Scientist: The target is the DUF4274 domain-containing protein from Erythrobacter sp. SG61-1L: MSAAAFALTGTSAAAADNLDCMSRPFEAGDQEVVDGFVRDFDLVEWSVTGGGEVLADVMNARADMCAIEFGWSDEAGTDAFLWLIGGFLEQGLKANAPISAEEIGRLEASFAAADEARLLRSMGPQIDPDFYGTAEPSDDDLIYLGGLLENSGVAATDENATFTGALLAARLTRIHWARVFAKN

The starting nanobody, numbered sequentially along its chain, is: QVQLQESGGGLVQAGGSLRLSCAASGRTSSIRVMGWFRQAPGKEREFVAAIIIHVHFTKYVDSVKGRFTISRDNSKNTVYLEMNSLKPEDTAVYYCGAERRKYRINTGESGYDYWGQGTQVTVSS

Predicted structure:
């Protein structure tokens, strides 16, 4: 019995509900696909070759099941798909992080203290260019983003900066697509 | 109304490389998947590779895995097909297709709403 079905808020004429259906336990074979992606996650490989088709198939099958169960529109189903990959990216990044769990916690605290609207404007074009546009971040935005790592006290190596940006992007992906989902 | 324009085809020796581009214009905001099909003379159009827009999920036909890479420029409505280790069997007209409704890669041509005019790739032995 999954308690996750009780966690999501709200359905309206334009709104969907029960996004947590996407996160329900997978059957053993599908769970192995998810676990393999998380365990073996490599940011460079992801950015060059992309994710595996098998994971996408697992995610689409889950979205289909949830859409049938909860009456999601096609748009809500696609938003839920994008929300879910944000979660798997975050898990994969953390499982393969170049820094400790304590240091990740400091990065997350820095993200939580930041101006979320500014983070979304700065990184949004790579998340949802149809919503945020395609403009590059301004120099001031890049300074602001760089300050997140500095304020955390985590060493500002190139590797840690790359990890920080990817983790923030995955986090903002989940935030953005959960909001878009809720409005569909 | 979406228009797709392929470029980058040509003649290359076996073992060589080519990079195809597909630029999308018009009302592109509804596009969910972009991909490549190819058609050799006397054959039906067959799936080659596709990418889900906004995320980097891809699918390839088995015969090109490890040799072809599909990618997208995040700031543009352009998809690329990097073709390495080309074989004479890769000779075909390559078509770009776009799919509107779901973030699900269809491997059949009937799932795609828009098509380009094609670009010829010829691999000599």
């Amino acid at each position: 019995m999954s308690a996750a079905a009780f966690a999501l808020t709200g359905t309206s004429a334009a709104a969907a509900d029960n996004l947590d259906c996407m996160s329900r336990p997978f059957e053993a074979g599908d769970q192995e696909v998810v676990d393999g992606f998380v365990r073996d996650f490599d940011l460079v490989e992801w950015s060059v070759t992309g994710g595996g088709e098998v994971l996408a198939d697992v995610m689409n099958a889950r979205a289909d099941m949830c859409a049938i169960e909860f009456g999601w529109s096609d748009e809500a189903g696609t938003d839920a798909f994008l929300w879910l990959i944000g979660g798997f990216l975050e898990q994969g990044l953390k499982a393969n992080a170049p820094i400790s769990a304590e240091e990740i916690g400091r990065l997350e605290a820095s993200f939580a203290a930041a101006d979320e609207a500014r983070l979304l404007r700065s990184m949004g074009p790579q998340i949802d260019p149809d919503f945020y546009g395609t403009a590059e971040p301004s120099d001031d935005d890049l300074i602001y983003l760089g300050g997140l790592l500095e304020n955390s006290g985590v060493a500002a190596t190139d590797e840690n900066a790359t990890f920080t940006g990817a983790l923030l992007a995955a986090r903002l992906t989940r935030i953005h697509w959960a909001r878009v989902f809720a409005k569909n | 109304q979406v228009q797709l324009q392929e470029s980058g085809g040509g003649l290359v020796q076996a073992g060589g490389s080519l990079r195809l581009s597909c630029a999308a214009s018009g009302r592109t905001s509804s596009i969910r998947v972009m991909g490549w099909f190819r058609q050799a003379p006397g054959k039906e159009r067959e799936f080659v590779a596709a990418i889900i827009i906004h995320v980097h999920f891809t699918k390839y036909v088995d015969s090109v895995k490890g040799r072809f890479t599909i990618s997208r420029d995040n700031s543009k409505n352009t998809v690329y097909l990097e073709m390495n280790s080309l074989k004479p069997e890769d000779t075909a007209v390559y078509y770009c297709g776009a799919e509107r409704r779901k973030y699900r890669i269809n491997t059949g041509e009937s799932g795609y709403d828009y098509w380009g005019q094609g670009t010829q790739v010829t691999v000599s032995s």

Colleague: Every structure and every shift in binding here is a computed prediction, not a measurement.

Scientist: The binder's S29, in CDR1, rests against the target's D130. In which direction does S29P push binding?

Colleague: Downward, by prediction, so we keep the starting design. Proline still meets D130, but the binder's R104 stops packing against target N60. Proline's rigid backbone may suit this loop poorly.

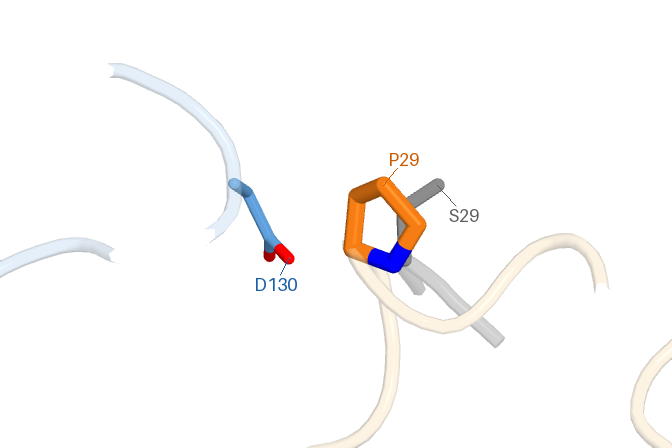
S29P beside target D130, with the old side chain gray, the new one orange and the target's residues blue. Here and below, any dashes link polar atoms that lie close in one sampled model; the discussion ignores those that don't recur across predictions.

Scientist: Binder H56 touches target W46 and forms a backbone hydrogen bond with G51. K102 grazes target D64 and T78, while Y103 lies against T78, F81 and L82, its backbone bonded to N60. Would H56G, K102R and Y103A together mature affinity?

Colleague: Yes, predicted affinity improves, and this becomes the working design. R102 forms salt bridges with target D64 and D74. A103 keeps the N60 bond and F81 contact and adds a backbone bond to T78, while G56 only brushes target T49 and G50. Pairing arginine with two acids plausibly helps, though no change is tested alone.

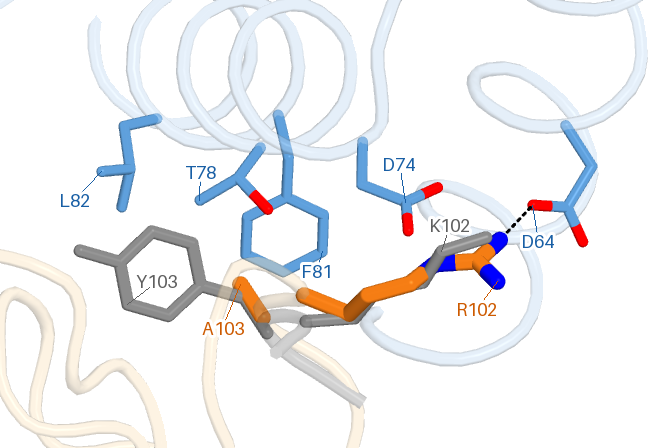
Y103A and K102R with target D64, D74, T78, F81 and L82.

Scientist: Next come G56I, K59S and R104S. G56 skims target T49 and G50, K59 leans on E53, and R104 engages N60 and D64. I claim this variant and the working design bind about equally. True or false?

Colleague: False; it is predicted to bind far worse and is dropped. It has no reliable placement on the target, so contacts cannot explain the loss.

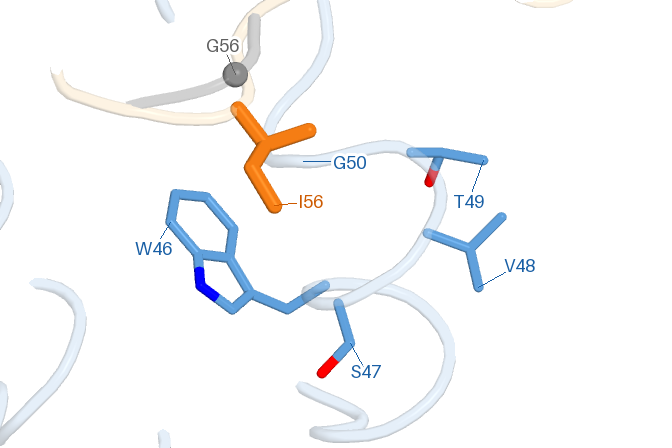
G56I near target W46, T49 and G50.

Scientist: Binder S29 meets target D130, K59 meets E53, and A103 touches F81 while its backbone bonds to N60 and T78. Which way do S29H, K59H and A103N push binding?

Colleague: Steeply downward in the prediction, so none is kept. The histidines add hydrogen bonds to D130 and E53, and N103 keeps the same partners. However, binder I52, H54 and V55 lose packing against target F81, D128 and L82, respectively, which may outweigh the new bonds.

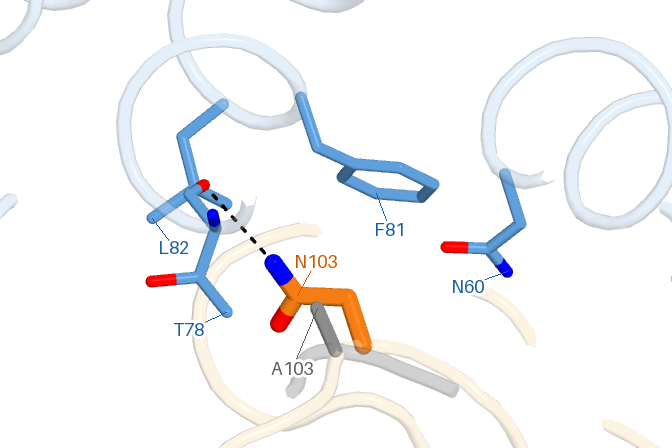
A103N with target N60, T78, F81 and L82.

Scientist: Would I52V, F57L and R104K count as affinity-maturing? I52 touches target F81, F57 nestles among W46, G51, L55, A56, M59, F81 and I85, and R104 bonds to N60 and pairs with D64.

Colleague: No, they sharply erode predicted affinity, and the working design stands. V52 hardly reaches F81, L57 loses target L55 and M59, and K104 touches N60 without the hydrogen bond or salt bridge. Which loss matters cannot be separated here.

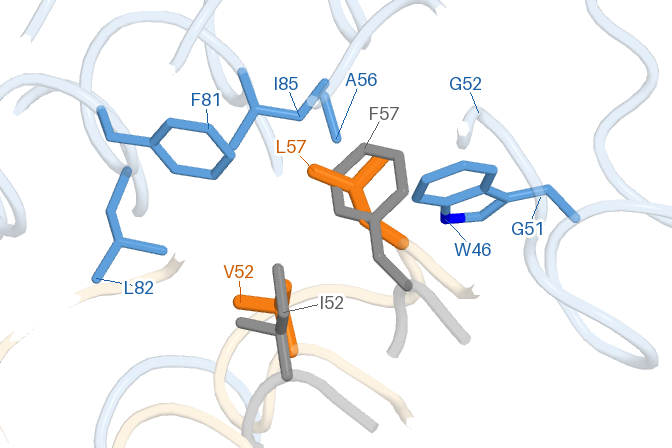
F57L and I52V with target W46, A56, F81, L82 and I85.

Scientist: Take F57I alone, replacing the ring in that largely hydrophobic target patch. True or false: binding stays about equal?

Colleague: False; predicted binding is better, and F57I joins the working design. I57 touches just A56, F81 and I85 on the target, but binder framework residues Y60 and N74 gain hydrogen bonds to the target backbone at T49 and Q126. A compact, beta-branched side chain may let the whole binder seat better.

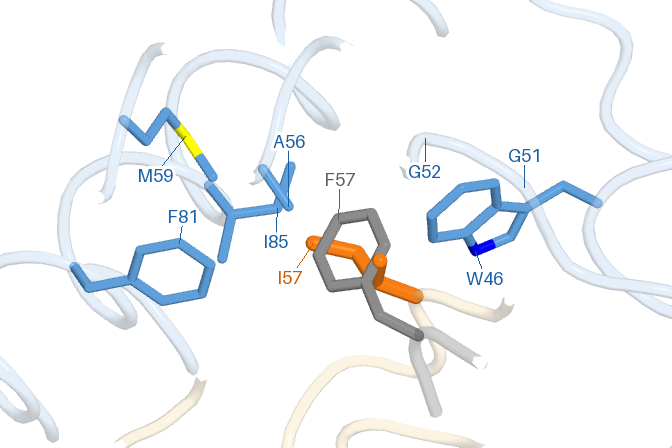
F57I among target W46, A56, M59, F81 and I85.

Scientist: The binder's S110, in CDR3, has no lasting contact with the target. Where does S110N push binding?

Colleague: Nowhere; predicted binding stays about level, and we keep serine. Binder I57 picks up target W46, but N110 finds no steady partner either, probably explaining the indifference.

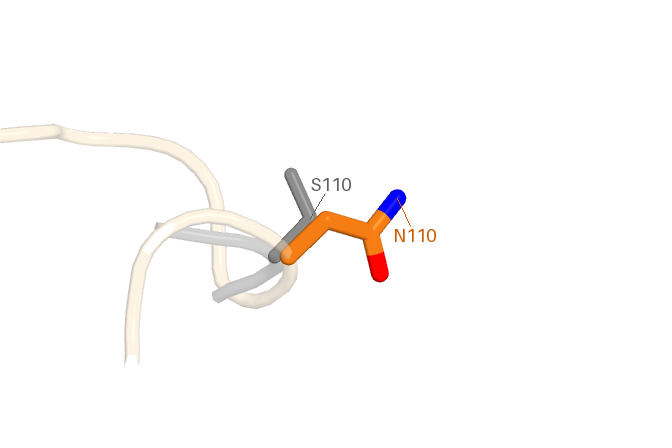
S110N, with no target residue close enough to draw.

Scientist: Binder T58 hydrogen-bonds to the target backbone at T49 and G51, and its own backbone also pairs with G51. Is T58K an affinity-maturing change?

Colleague: No, modelled affinity falls a long way, so threonine stays. Lysine lies against target T49 and G50 without those bonds, and binder Y60 loses its bond to T49. Threonine's short hydroxyl-bearing side chain seems to fit this loop in a way lysine cannot.

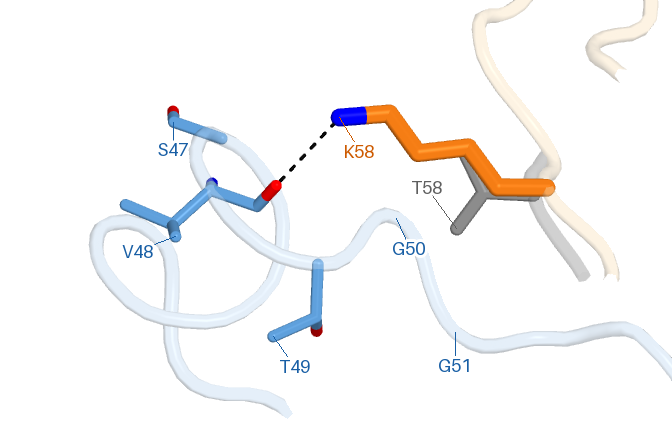
T58K beside the target stretch from S47 to G51.

Scientist: Consider T58L, K59R and A103W. T58 holds that same loop, K59 touches target E53, and A103 meets N60 and F81. Is it true that this variant binds about as well as the working design?

Colleague: No; it is expected to bind far worse and is set aside. No dependable pose emerges. Losing the hydroxyl or crowding in a tryptophan could be responsible, but that is conjecture.

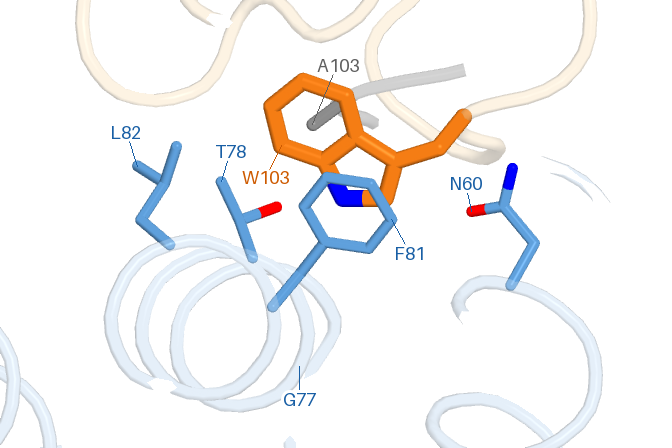
A103W with target N60, G77, T78, F81 and L82.

Scientist: Binder S30 grazes target D130, H54 sits against L82 and W177, and R102 pairs with D64 and touches D74. In which direction do S30N, H54F and R102N move binding?

Colleague: Far downward, as computed, so we discard them. The binder adopts a different pose, with N30 bonding to target D130, F54 against L82 and I85, and N102 bonding to T78. The lost charge pair or the larger ring might drive the rearrangement.

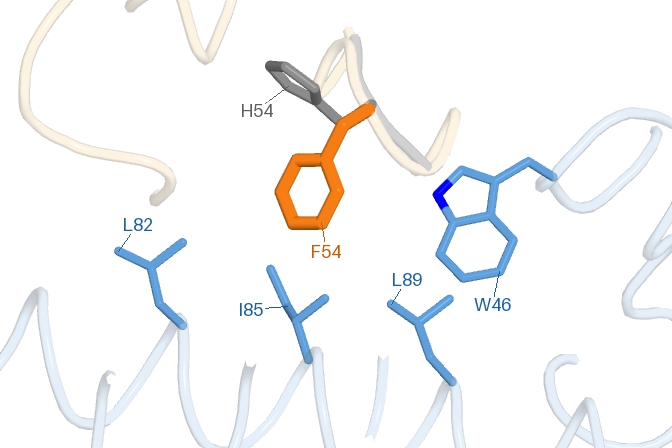
H54F, with the old binder laid onto the new pose, near target W46, L82, I85 and L89.

Scientist: Would S30T alone mature affinity, given that serine only brushes target D130?

Colleague: No, it erodes predicted affinity and is not kept. T30 has no steady target contact. So faint a lost contact explains little, though branching near the backbone may disturb the loop.

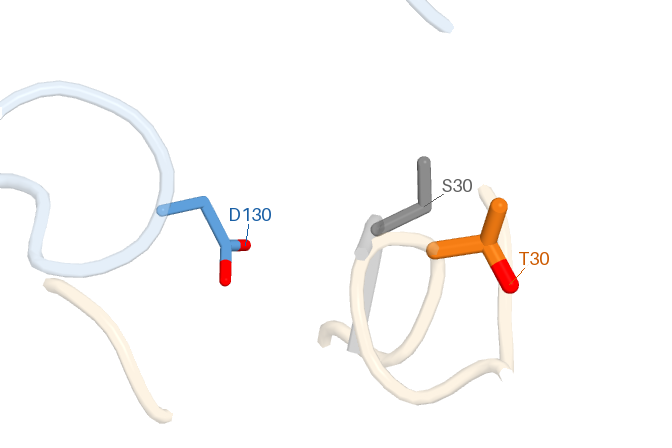
S30T near target D130.

Scientist: Binder R32 rests on target T78, I53 has no steady partner, and T58 bonds to T49 and G51. My claim is that R32N, I53L and T58I leave binding about equal. True or false?

Colleague: False; modelled binding is worse, and the working design is unchanged. N32 scarcely reaches T78, L53 stays out of contact, and I58 loses the loop bonds, as does binder Y60. That fits a need for threonine at 58, although the other changes may contribute.

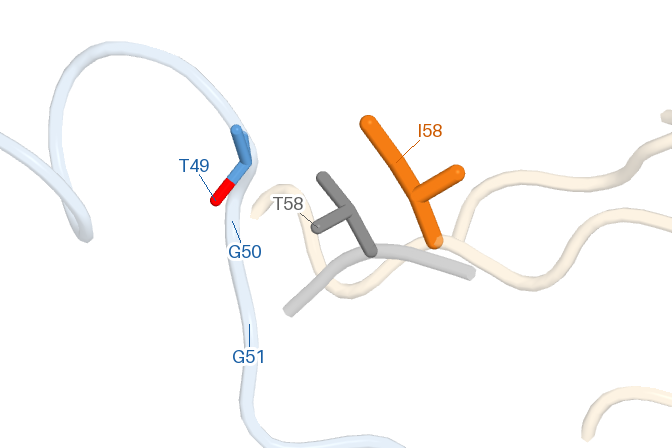
T58I with target T49, G50 and G51.

Scientist: Which way do S30G, H54A and R104I push binding? S30 skims target D130, H54 contacts L82 and W177, and R104 touches N60 and forms a salt bridge with D64.

Colleague: Upward, by prediction, and all three enter the working design. G30 bonds to D130 through its backbone, A54 retains L82 and W177, and I104 keeps N60 while giving up the salt bridge. Binder S75 also gains a bond to target Q126. Smaller residues at 30 and 54 may allow a closer fit, but the credit belongs to the set.

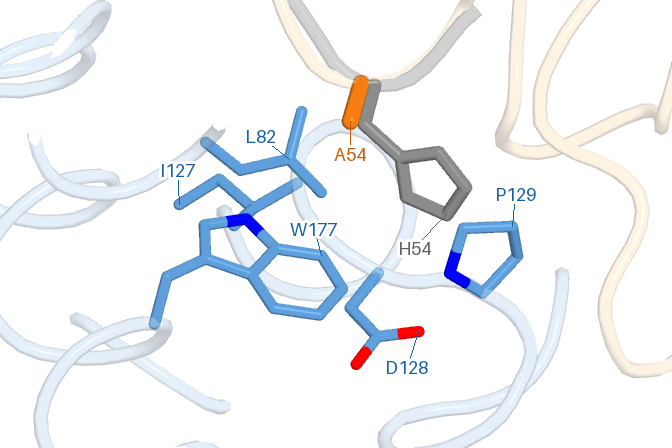
H54A with target L82, I127, D128, P129 and W177.

Scientist: Binder S29 now makes only glancing contact with target D130. Is S29Q affinity-maturing?

Colleague: No, predicted affinity stays roughly flat, so serine remains. Glutamine lies more fully against D130, apparently to little benefit.

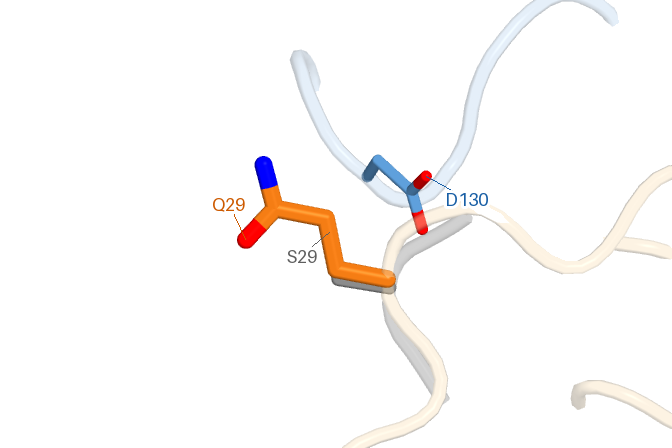
S29Q beside target D130.

Scientist: Binder G30 bonds to target D130, R32 pairs with D130 and touches T78, and R102 pairs with D64 and touches D74. With G30Q, R32F and R102H, binding is about equal: true or false?

Colleague: False; the prediction is far worse, and the variant is dropped. The pose shifts, leaving Q30 just brushing D130, F32 against target T78 and L82, and H102 against E75. Binder T58 and Y60 also lose their bonds to target T49. Removing both arginines from an acidic surface is a likely contributor.

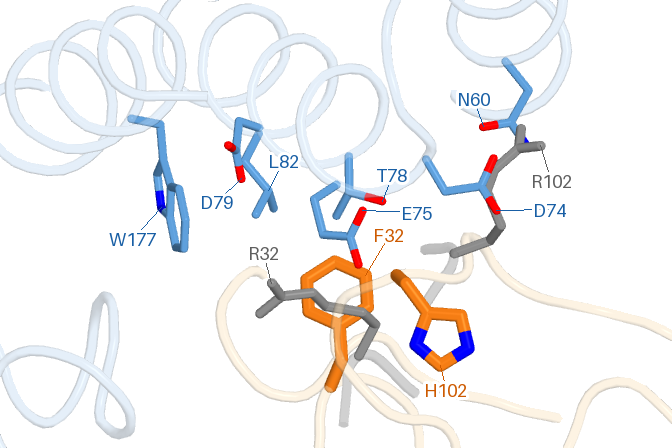
R32F and R102H with target D74, E75, T78, D79 and L82.

Scientist: Which design comes out best overall?

Colleague: The one carrying S30G, H54A, H56G, F57I, K102R, Y103A and R104I, which has a confidently modelled interface and is predicted to bind far better than the start: QVQLQESGGGLVQAGGSLRLSCAASGRTSGIRVMGWFRQAPGKEREFVAAIIIAVGITKYVDSVKGRFTISRDNSKNTVYLEMNSLKPEDTAVYYCGAERRRAIINTGESGYDYWGQGTQVTVSS

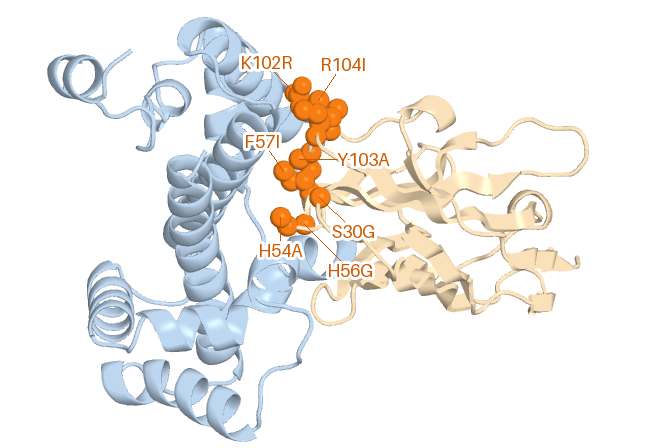
The final complex, with the target pale blue, the binder pale orange and side chains that differ from the start as orange spheres.

Scientist: So what does this target want from a binder?

Colleague: The predictions favor compact hydrophobic side chains in CDR2, where I52, A54, V55 and I57 cover the target's W46, A56, F81, L82, I85 and W177. They favor threonine at binder position 58, bonding to the target backbone at T49 and G51 with support from Y60. Single changes back I57 and T58 most directly.

Around that core, positive charges meet acids: binder R32, K76, R101 and R102 pair with target D130, E136, D74 and D64, respectively. Framework residues D73, N74 and S75 add hydrogen bonds to target Q126. Small residues at binder positions 30, 54, 56 and 103 are favored too, though that evidence comes from combined changes, and isoleucine can serve at 104 without a salt bridge.

The predictions argue against replacing T58, putting proline at 29 or threonine at 30, and combinations that remove R102. They also give no automatic reward for extra contacts at one position, since the fit of the whole binder appears to matter more.